# A nanobody against a bacterial Rrf2 family regulator

Our starting design is a nanobody that sits across the N-terminal region of a bacterial Rrf2 family transcriptional regulator. Every structure and verdict here reflects how a predictive model sees the interface, and none is a laboratory measurement.

Target: MLLTRASEYALLSLDVIRNSNVPMGAEQLATDLCIPKSFLAKILQSLAKKGILESRKGAHGGFILAKTIENISVREVIVAAEGKAPAVFDCTSYVATCPNGAIGT

Starting nanobody: QVQLQESGGGLVQPGGSLRLSCAASGSTSGIDFMGWYRQVPGKERELVATISRTDLTLFADSARGRFTISRGNAKNTVYLQMNNLKPEDTAVYYCWSLYGSGALRRTWGQGTQVTVSS

A model of the two together, with the target as the first chain:
Amino acid sequence: MLLTRASEYALLSLDVIRNSNVPMGAEQLATDLCIPKSFLAKILQSLAKKGILESRKGAHGGFILAKTIENISVREVIVAAEGKAPAVFDCTSYVATCPNGAIGT
Amino acid sequence: QVQLQESGGGLVQPGGSLRLSCAASGSTSGIDFMGWYRQVPGKERELVATISRTDLTLFADSARGRFTISRGNAKNTVYLQMNNLKPEDTAVYYCWSLYGSGALRRTWGQGTQVTVSS
């Protein structure tokens, strides 16, 4: 599966976040990556929903890695960024019909 | 602009090892990620491994634990070390790069055949 623009920015965001000593907000990441904040915010929220990132609340909030890089597969990053699974039938590739579709919007 | 040249493919028995190389030329200082896709005939390309400018490495589940990805001393060459190869690893392997921060571009190598067969 070829990367989309969303998957490319998800990879770039992971690289920036893992090198940060503090949680990274969507606004600063969007500035660093030169893309609209709203576009990037959707990607980051999806990565958090899939357990790749963790969202921290508050004045010093933002995103951090939810698990070590060794436990992050490249495929789960792509699927999270694109909002769909590969072309095999399962509940995760069929987001509109899965019972937990209300969890991460 | 970036150009990629692959090498190191070949025929190997199950359990064997191969090392693929990818040399980048051109405007290589702007490369954000390099990596490897593979394609089995009749199937979609799969991103197998990738490495960032700061040495973040990510792998497909099928490759984790068996493959490693690294950079050469000059940082414009990337290596994919494939160990404990299996018949299902048989594919054309394409080097890939993501570069041009702010205006991201992609480029591909020509592909190198890896065949794992007894």
């Amino acid at each position: 599966m070829l990367l989309t623009r969303a998957s490319e920015y998800a990879l770039l965001s992971l690289d920036v976040i893992r090198n940060s000593n503090v949680p990274m907000g969507a606004e600063q990441l969007a500035t660093d990556l030169c893309i609209p904040k709203s576009f990037l915010a959707k990607i980051l929220q999806s990565l958090a929903k899939k357990g790749i990132l963790e969202s921290r609340k508050g004045a010093h909030g933002g995103f951090i890695l939810a698990k070590t890089i060794e436990n992050i597969s490249v495929r789960e990053v792509i699927v999270a960024a694109e909002g769909k699974a590969p072309a095999v039938f399962d509940c995760t590739s069929y987001v509109a019909t899965c019972p937990n579709g209300a969890i991460g919007t | 602009q970036v150009q990629l040249q692959e090498s190191g493919g070949g025929l190997v028995q199950p359990g064997g090892s191969l090392r693929l190389s990818c040399a980048a030329s051109g405007s290589t200082s702007g490369i954000d990620f390099m990596g490897w896709y593979r394609q089995v005939p009749g199937k979609e390309r799969e991103l197998v491994a990738t490495i960032s400018r700061t040495d973040l490495t990510l792998f497909a589940d099928s490759a984790r634990g068996r493959f490693t990805i690294s950079r050469g001393n000059a940082k414009n060459t990337v290596y994919l070390q494939m160990n404990n190869l299996k018949p299902e690893d048989t594919a054309v392997y394409y080097c890939w790069s993501l570069y041009g921060s702010g205006a991201l571009r992609r480029t591909w190598g020509q592909g190198t055949q890896v065949t794992v067969s007894s």

We number each chain sequentially, without an antibody numbering scheme. The binder's CDR2 hydrogen-bonds to target Asp15, Arg18 and Asn19, while its leucines rest against target Leu14, Ile69, Ile72 and Val74. CDR1 covers target Leu11 and Leu12. CDR3 and the framework hold the target's N-terminus, with binder Arg106 forming a salt bridge to target Glu8. All substitutions are in the binder.

## CDR2 and the helix around target Asp15

We begin with Thr57Pro + Ala103Gly, which the calculation strongly disfavors. No reliable pose emerges. Thr57 only grazed target Ile69 and Ala103 had no lasting contact, so the contacts explain little, though proline may distort the CDR2 backbone.

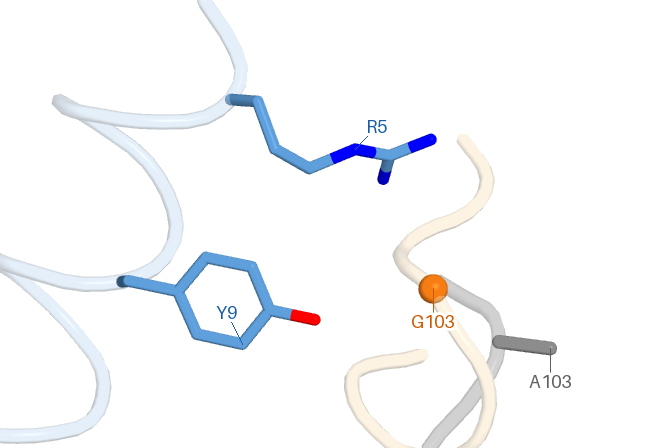
Ala103Gly, overlaid on the earlier pose near target Arg5 and Tyr9, with old side chains gray, new ones orange and target residues blue. Only one of the repeated predictions is pictured each time, with dashes for its possible hydrogen bonds; the discussion ignores those that don't recur across predictions.

Ser52Thr + Phe59Glu + Gly102Arg ranks far lower than the start. The pose shifts, and Thr52 touches target Asp15 without serine's hydrogen bond. Glu59 loses the backbone pairing with target Val74, and Arg102 merely brushes target Cys34. Losing those CDR2 anchors plausibly matters.

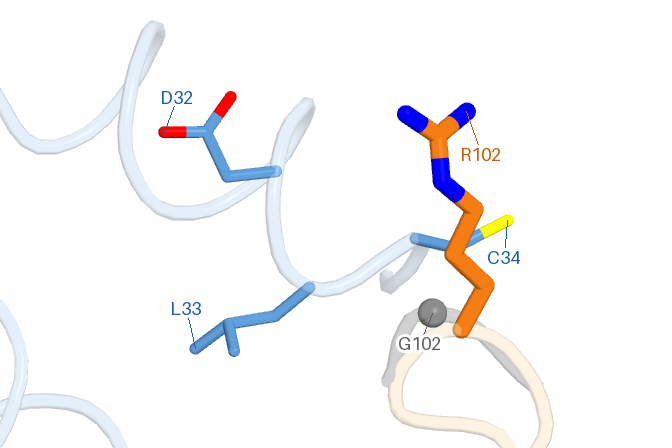
Gly102Arg near target Asp32, Leu33 and Cys34, with the old binder overlaid on the new pose.

Leu56Phe + Leu58Ala is predicted to impair binding severely. The model cannot place the binder with confidence. Leu56 nestled among target Leu14, Asp15, Arg18 and Ile69, where a rigid ring may not fit, and alanine probably leaves target Ile72 and Val74 uncovered.

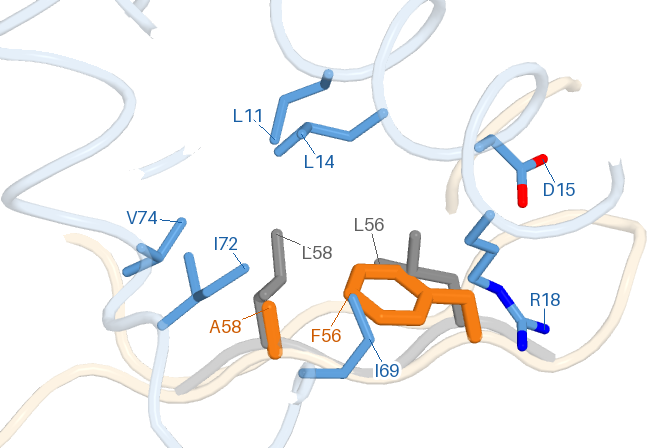
Leu56Phe + Leu58Ala on the earlier pose, near target Leu14, Ile69, Ile72 and Val74.

For Phe33Leu + Thr54Val + Leu58Ile, the predicted effect is strongly negative. Again the pose is uncertain. Valine lacks the hydroxyl that Thr54 offered target Asp15, Arg18 and Asn19, and the other substitutions reshape hydrophobic contacts, so any could be responsible.

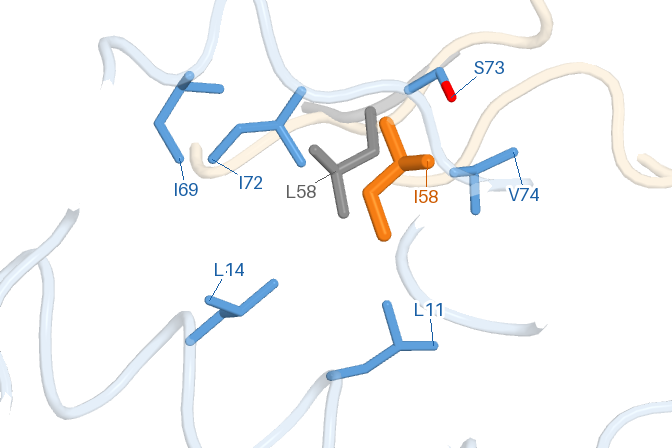
Leu58Ile on the earlier pose, beside target Ile72 and Val74.

Phe33Tyr + Ser52Asn + Phe59Arg also ranks far lower. With no dependable pose, we can only suspect that larger side chains crowd target Leu11 and Asp15, or that arginine upsets the pairing with target Val74.

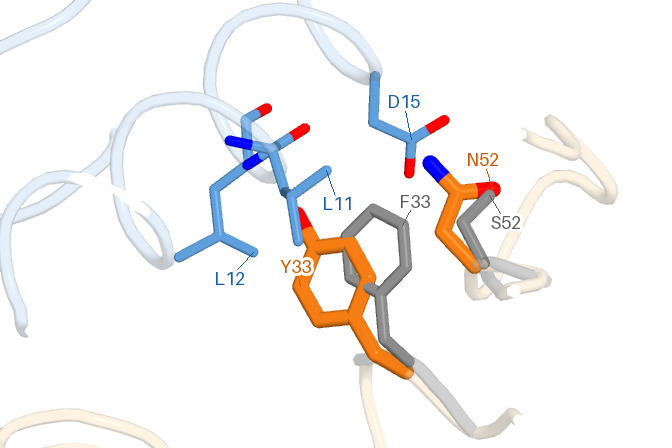
Phe33Tyr and Ser52Asn on the earlier pose, facing target Leu11, Leu12 and Asp15.

Leu56Met + Ala103Gly is favored by the calculation and becomes the best design so far. Met56 keeps leucine's partners, target Leu14, Asp15, Arg18 and Ile69, and Gly103 has no persistent contact. A flexible methionine may settle better there, but we cannot separate the substitutions. Since glycine is tolerated here, proline looks the likelier problem in our first candidate.

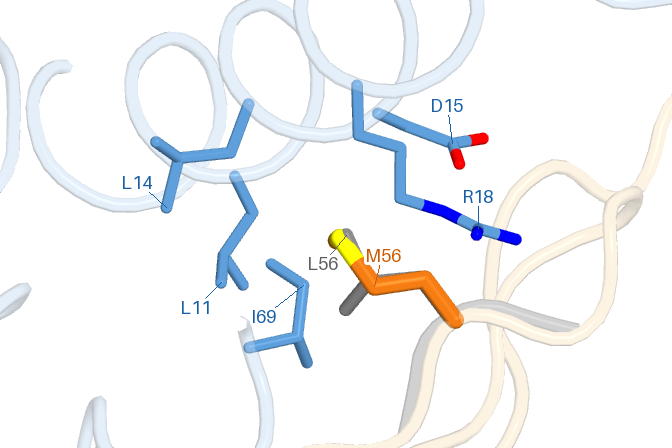
Leu56Met among target Leu14, Asp15, Arg18 and Ile69, with the old binder overlaid on the new pose.

On that background, Ser52Tyr is heavily disfavored. This substitution alone leaves the model without a trustworthy pose. Serine sat against target Asp15 and hydrogen-bonded to it. With threonine and asparagine also appearing in poorly ranked candidates, we infer that the site has little spare room.

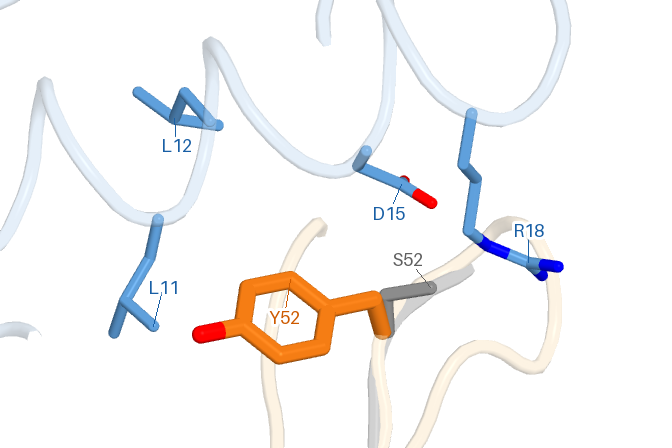
Ser52Tyr on the earlier pose, near target Leu11, Asp15 and Arg18.

## CDR1 and the surface around target Leu12

Gly30Ala + Thr54Tyr + Leu98Phe ranks lower than the best design so far. Ala30 stays clear of the target. Tyr54 rests against target Asp15 and Asn19, but only its backbone bond to target Arg18 survives. Phe98 extends from target Glu8 to Leu3 and Leu12, while binder Leu104 loses target Arg5 and Leu12. The added bulk apparently does not repay those losses.

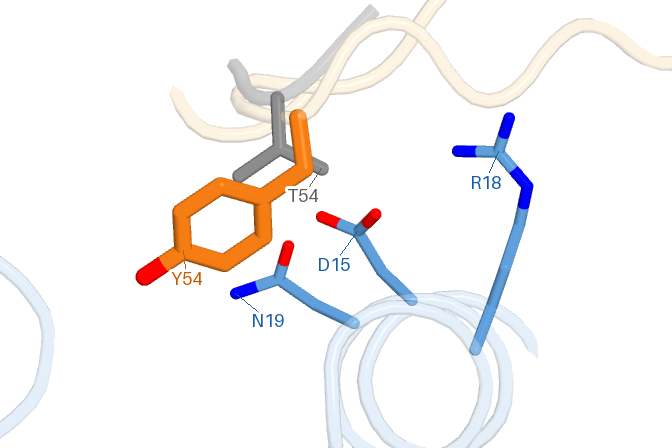
Thr54Tyr beside target Asp15, Arg18 and Asn19.

The predicted effect of Gly30Lys + Phe33Tyr is sharply negative. Lys30 finds no partner, while Tyr33 keeps target Leu11 and Leu12 and adds a hydrogen bond to the Leu11 backbone. The contacts do not explain the drop, although burying a hydroxyl among leucines could be costly.

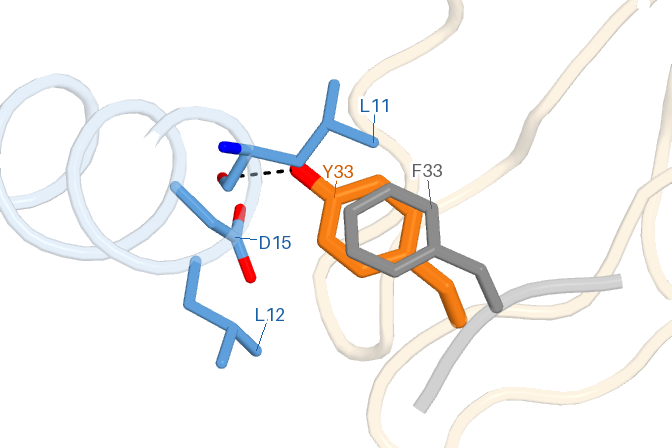
Phe33Tyr near target Leu11, Leu12 and Asp15.

Asp32His + Gly100Arg + Ser101Ala is predicted to improve binding, and we carry all three forward. Histidine lies against target Leu12 as aspartate did, without placing a negative charge beside that greasy side chain. Arg100 reaches the backbone of target Leu33 with a hydrogen bond unavailable to glycine's missing side chain, and Ala101 remains uninvolved. Binder Leu98 also picks up target Leu12. The candidate does not tell us which substitution matters most.

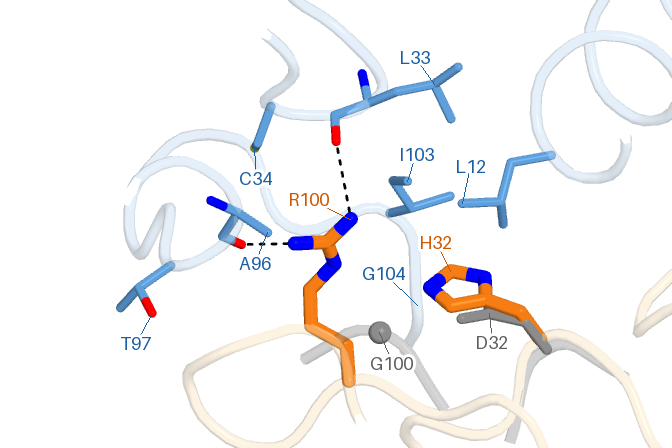
Gly100Arg and Asp32His with target Leu12, Leu33 and Cys34.

## CDR3 and the target's N-terminus

Arg100Phe + Arg106Gln leaves the ranking about level, so the best design so far stands. Phe100 gives up the bond to target Leu33. Gln106 trades the salt bridge with target Glu8 for a hydrogen bond, keeps the bond to the Leu3 backbone, and lies against target Leu2 and Leu3. Gains and losses may cancel.

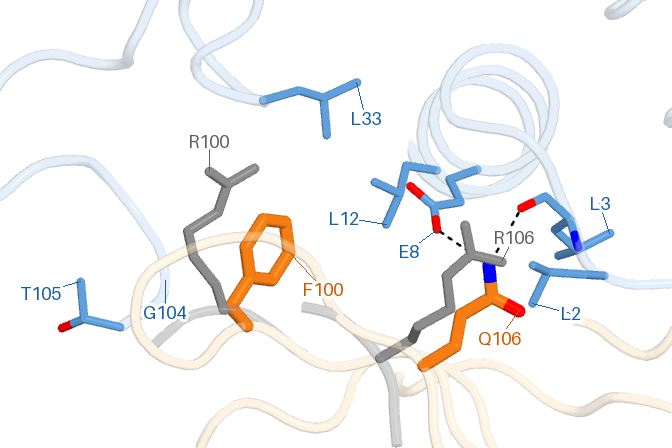
Arg100Phe and Arg106Gln with target Leu2, Leu3, Glu8 and Leu33.

His32Tyr + Arg106Asp makes little predicted difference and is not kept. Tyrosine still covers target Leu12. Asp106 loses the bond to target Leu3 and brings a like charge near target Glu8. The contacts would suggest a penalty, so perhaps the salt bridge is worth little, or tyrosine compensates.

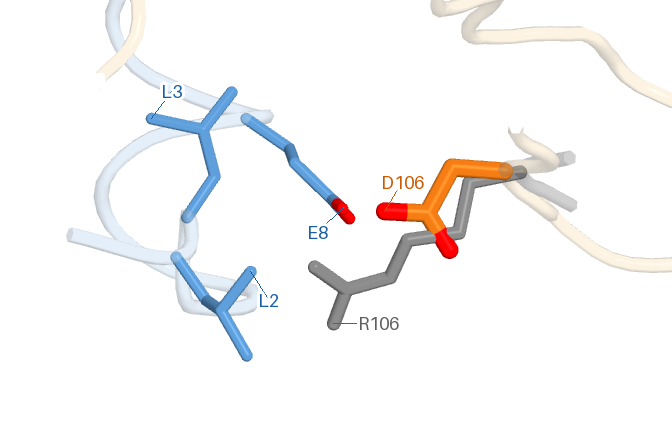
Arg106Asp near target Leu2, Leu3 and Glu8.

The calculation strongly disfavors Ser29Pro + Leu98His + Arg100Leu. His98 hydrogen-bonds to target Glu8 but lets go of target Leu12, and Leu100 loses the bond to target Leu33. Pro29 makes no lasting contact, though it could bend CDR1. The new polar contact seems insufficient to offset the rest.

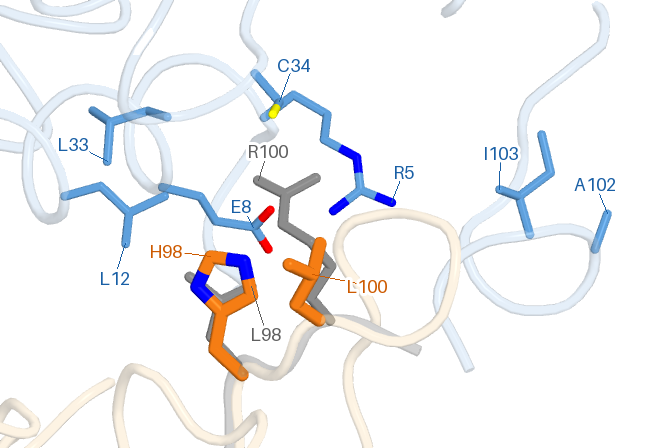
Leu98His and Arg100Leu near target Glu8, Leu12 and Leu33.

With Thr54Asn + Gly102Asn, the predicted effect is roughly neutral, and we keep neither. Asn54 retains the hydrogen bond to target Asp15 and the backbone bond to target Arg18, but drops the side-chain bonds to Arg18 and Asn19. Asn102 has no stable partner. This suggests that Asp15 is the more important polar partner for position 54.

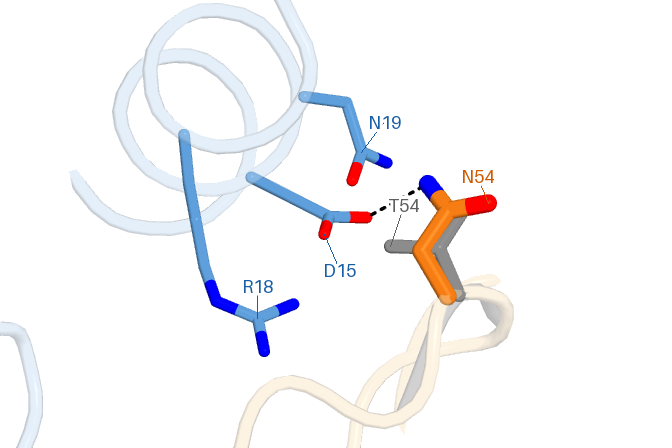
Thr54Asn facing target Asp15, Arg18 and Asn19.

Trp96Tyr + Arg100Met is predicted to impair binding. The smaller ring still meets target Leu3, but methionine only skims target Gly101 and loses arginine's bond to target Leu33. Binder Leu98 also leaves target Leu12. Either a thinner hydrophobic contact or the missing bond could contribute.

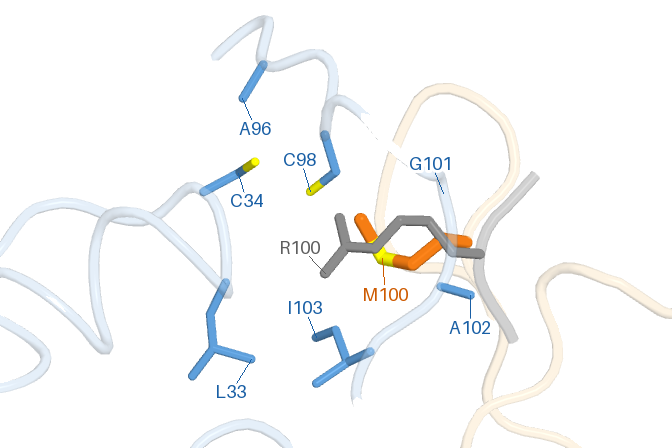
Arg100Met near target Leu33, Cys34 and Gly101.

Arg106Gln by itself ranks higher and becomes the best design so far. Glutamine again hydrogen-bonds to target Glu8 and the Leu3 backbone while resting against target Leu2 and Leu3. Nearby, binder Tyr37 moves its bond from target Leu3 to Met1, binder Trp108 gains Met1, and binder Arg45 and Leu47 lose their respective holds on Met1 and Leu3. A shorter, neutral side chain seems to suit this partly greasy spot. Comparison with the level Arg100Phe + Arg106Gln candidate also suggests that arginine is preferable to phenylalanine at 100.

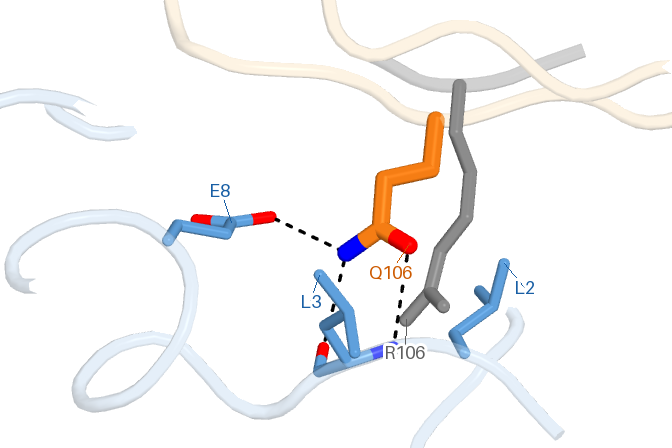
Arg106Gln with target Leu2, Leu3 and Glu8.

## The contacts at target Glu8 and Asp15

Thr54Val + Phe59Leu + Leu98Val has a large negative predicted effect. Leu59 preserves the backbone pairing with target Val74. Val54, however, loses the hydrogen bonds to target Asp15, Arg18 and Asn19, and Val98 hardly reaches target Glu8. Valine resembles threonine in shape, so the missing hydroxyl is a reasonable suspect.

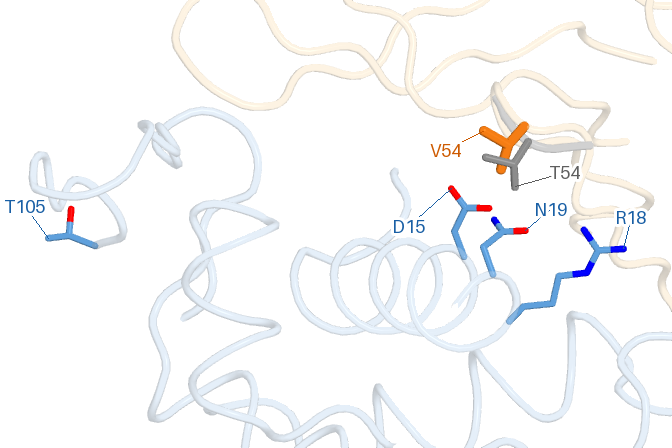
Thr54Val near target Asp15, Arg18 and Asn19.

Leu98Pro + Arg100Asn ranks far below the best design so far. The pose shifts, Pro98 moves from target Glu8 to Leu3, and Asn100 no longer bonds to target Leu33. Binder Leu104 loses target Tyr9 and Leu12, as we might expect if proline reshapes CDR3.

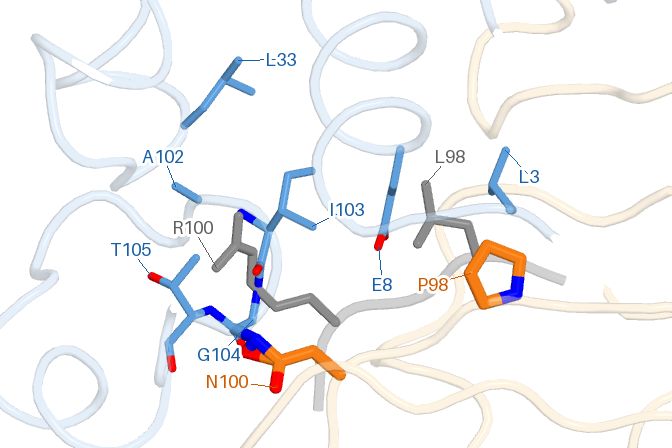
Arg100Asn and Leu98Pro near target Leu3, Glu8 and Leu33.

## The whole interface

The overall best design carries Asp32His + Leu56Met + Gly100Arg + Ser101Ala + Ala103Gly + Arg106Gln. It ranks far above the start, and its predicted interface is confident.

Final nanobody: QVQLQESGGGLVQPGGSLRLSCAASGSTSGIHFMGWYRQVPGKERELVATISRTDMTLFADSARGRFTISRGNAKNTVYLQMNNLKPEDTAVYYCWSLYRAGGLRQTWGQGTQVTVSS

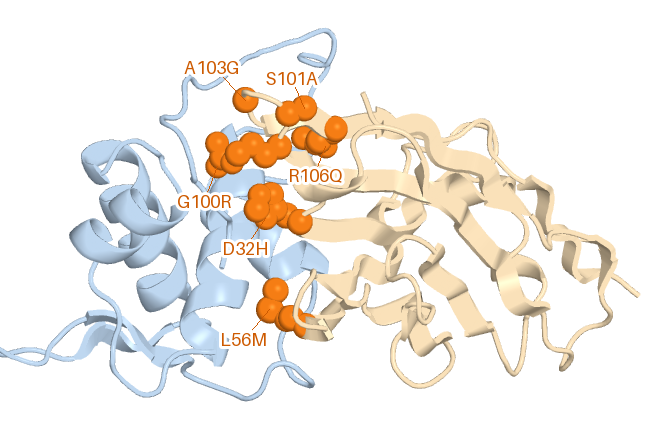
The final complex, with the target pale blue, the binder pale orange and the substituted side chains as orange spheres.

So what does this target want? The predictions favor small polar residues facing its Asp15: serine at binder position 52, and threonine at 54, where asparagine appears tolerated. Beside them, they favor Met56 and Leu58 over the patch formed by target Leu14, Ile69, Ile72 and Val74, with the backbone of binder residue 59 paired to target Val74.

Over target Leu11 and Leu12, the preferred design has Phe33 and a ring at 32. Its Trp96, Leu98 and Leu104 give hydrophobic cover to target Leu3, Glu8, Tyr9 and Leu12, and its long Arg100 reaches the target Leu33 backbone. At 106, the calculation prefers neutral glutamine to a salt bridge.

The clearest thing to avoid is bulk at 52. The predictions also lean against valine or tyrosine at 54, tyrosine at 33, replacing Leu58 or Leu98, and proline in the binding loops, although those warnings all come from combined substitutions.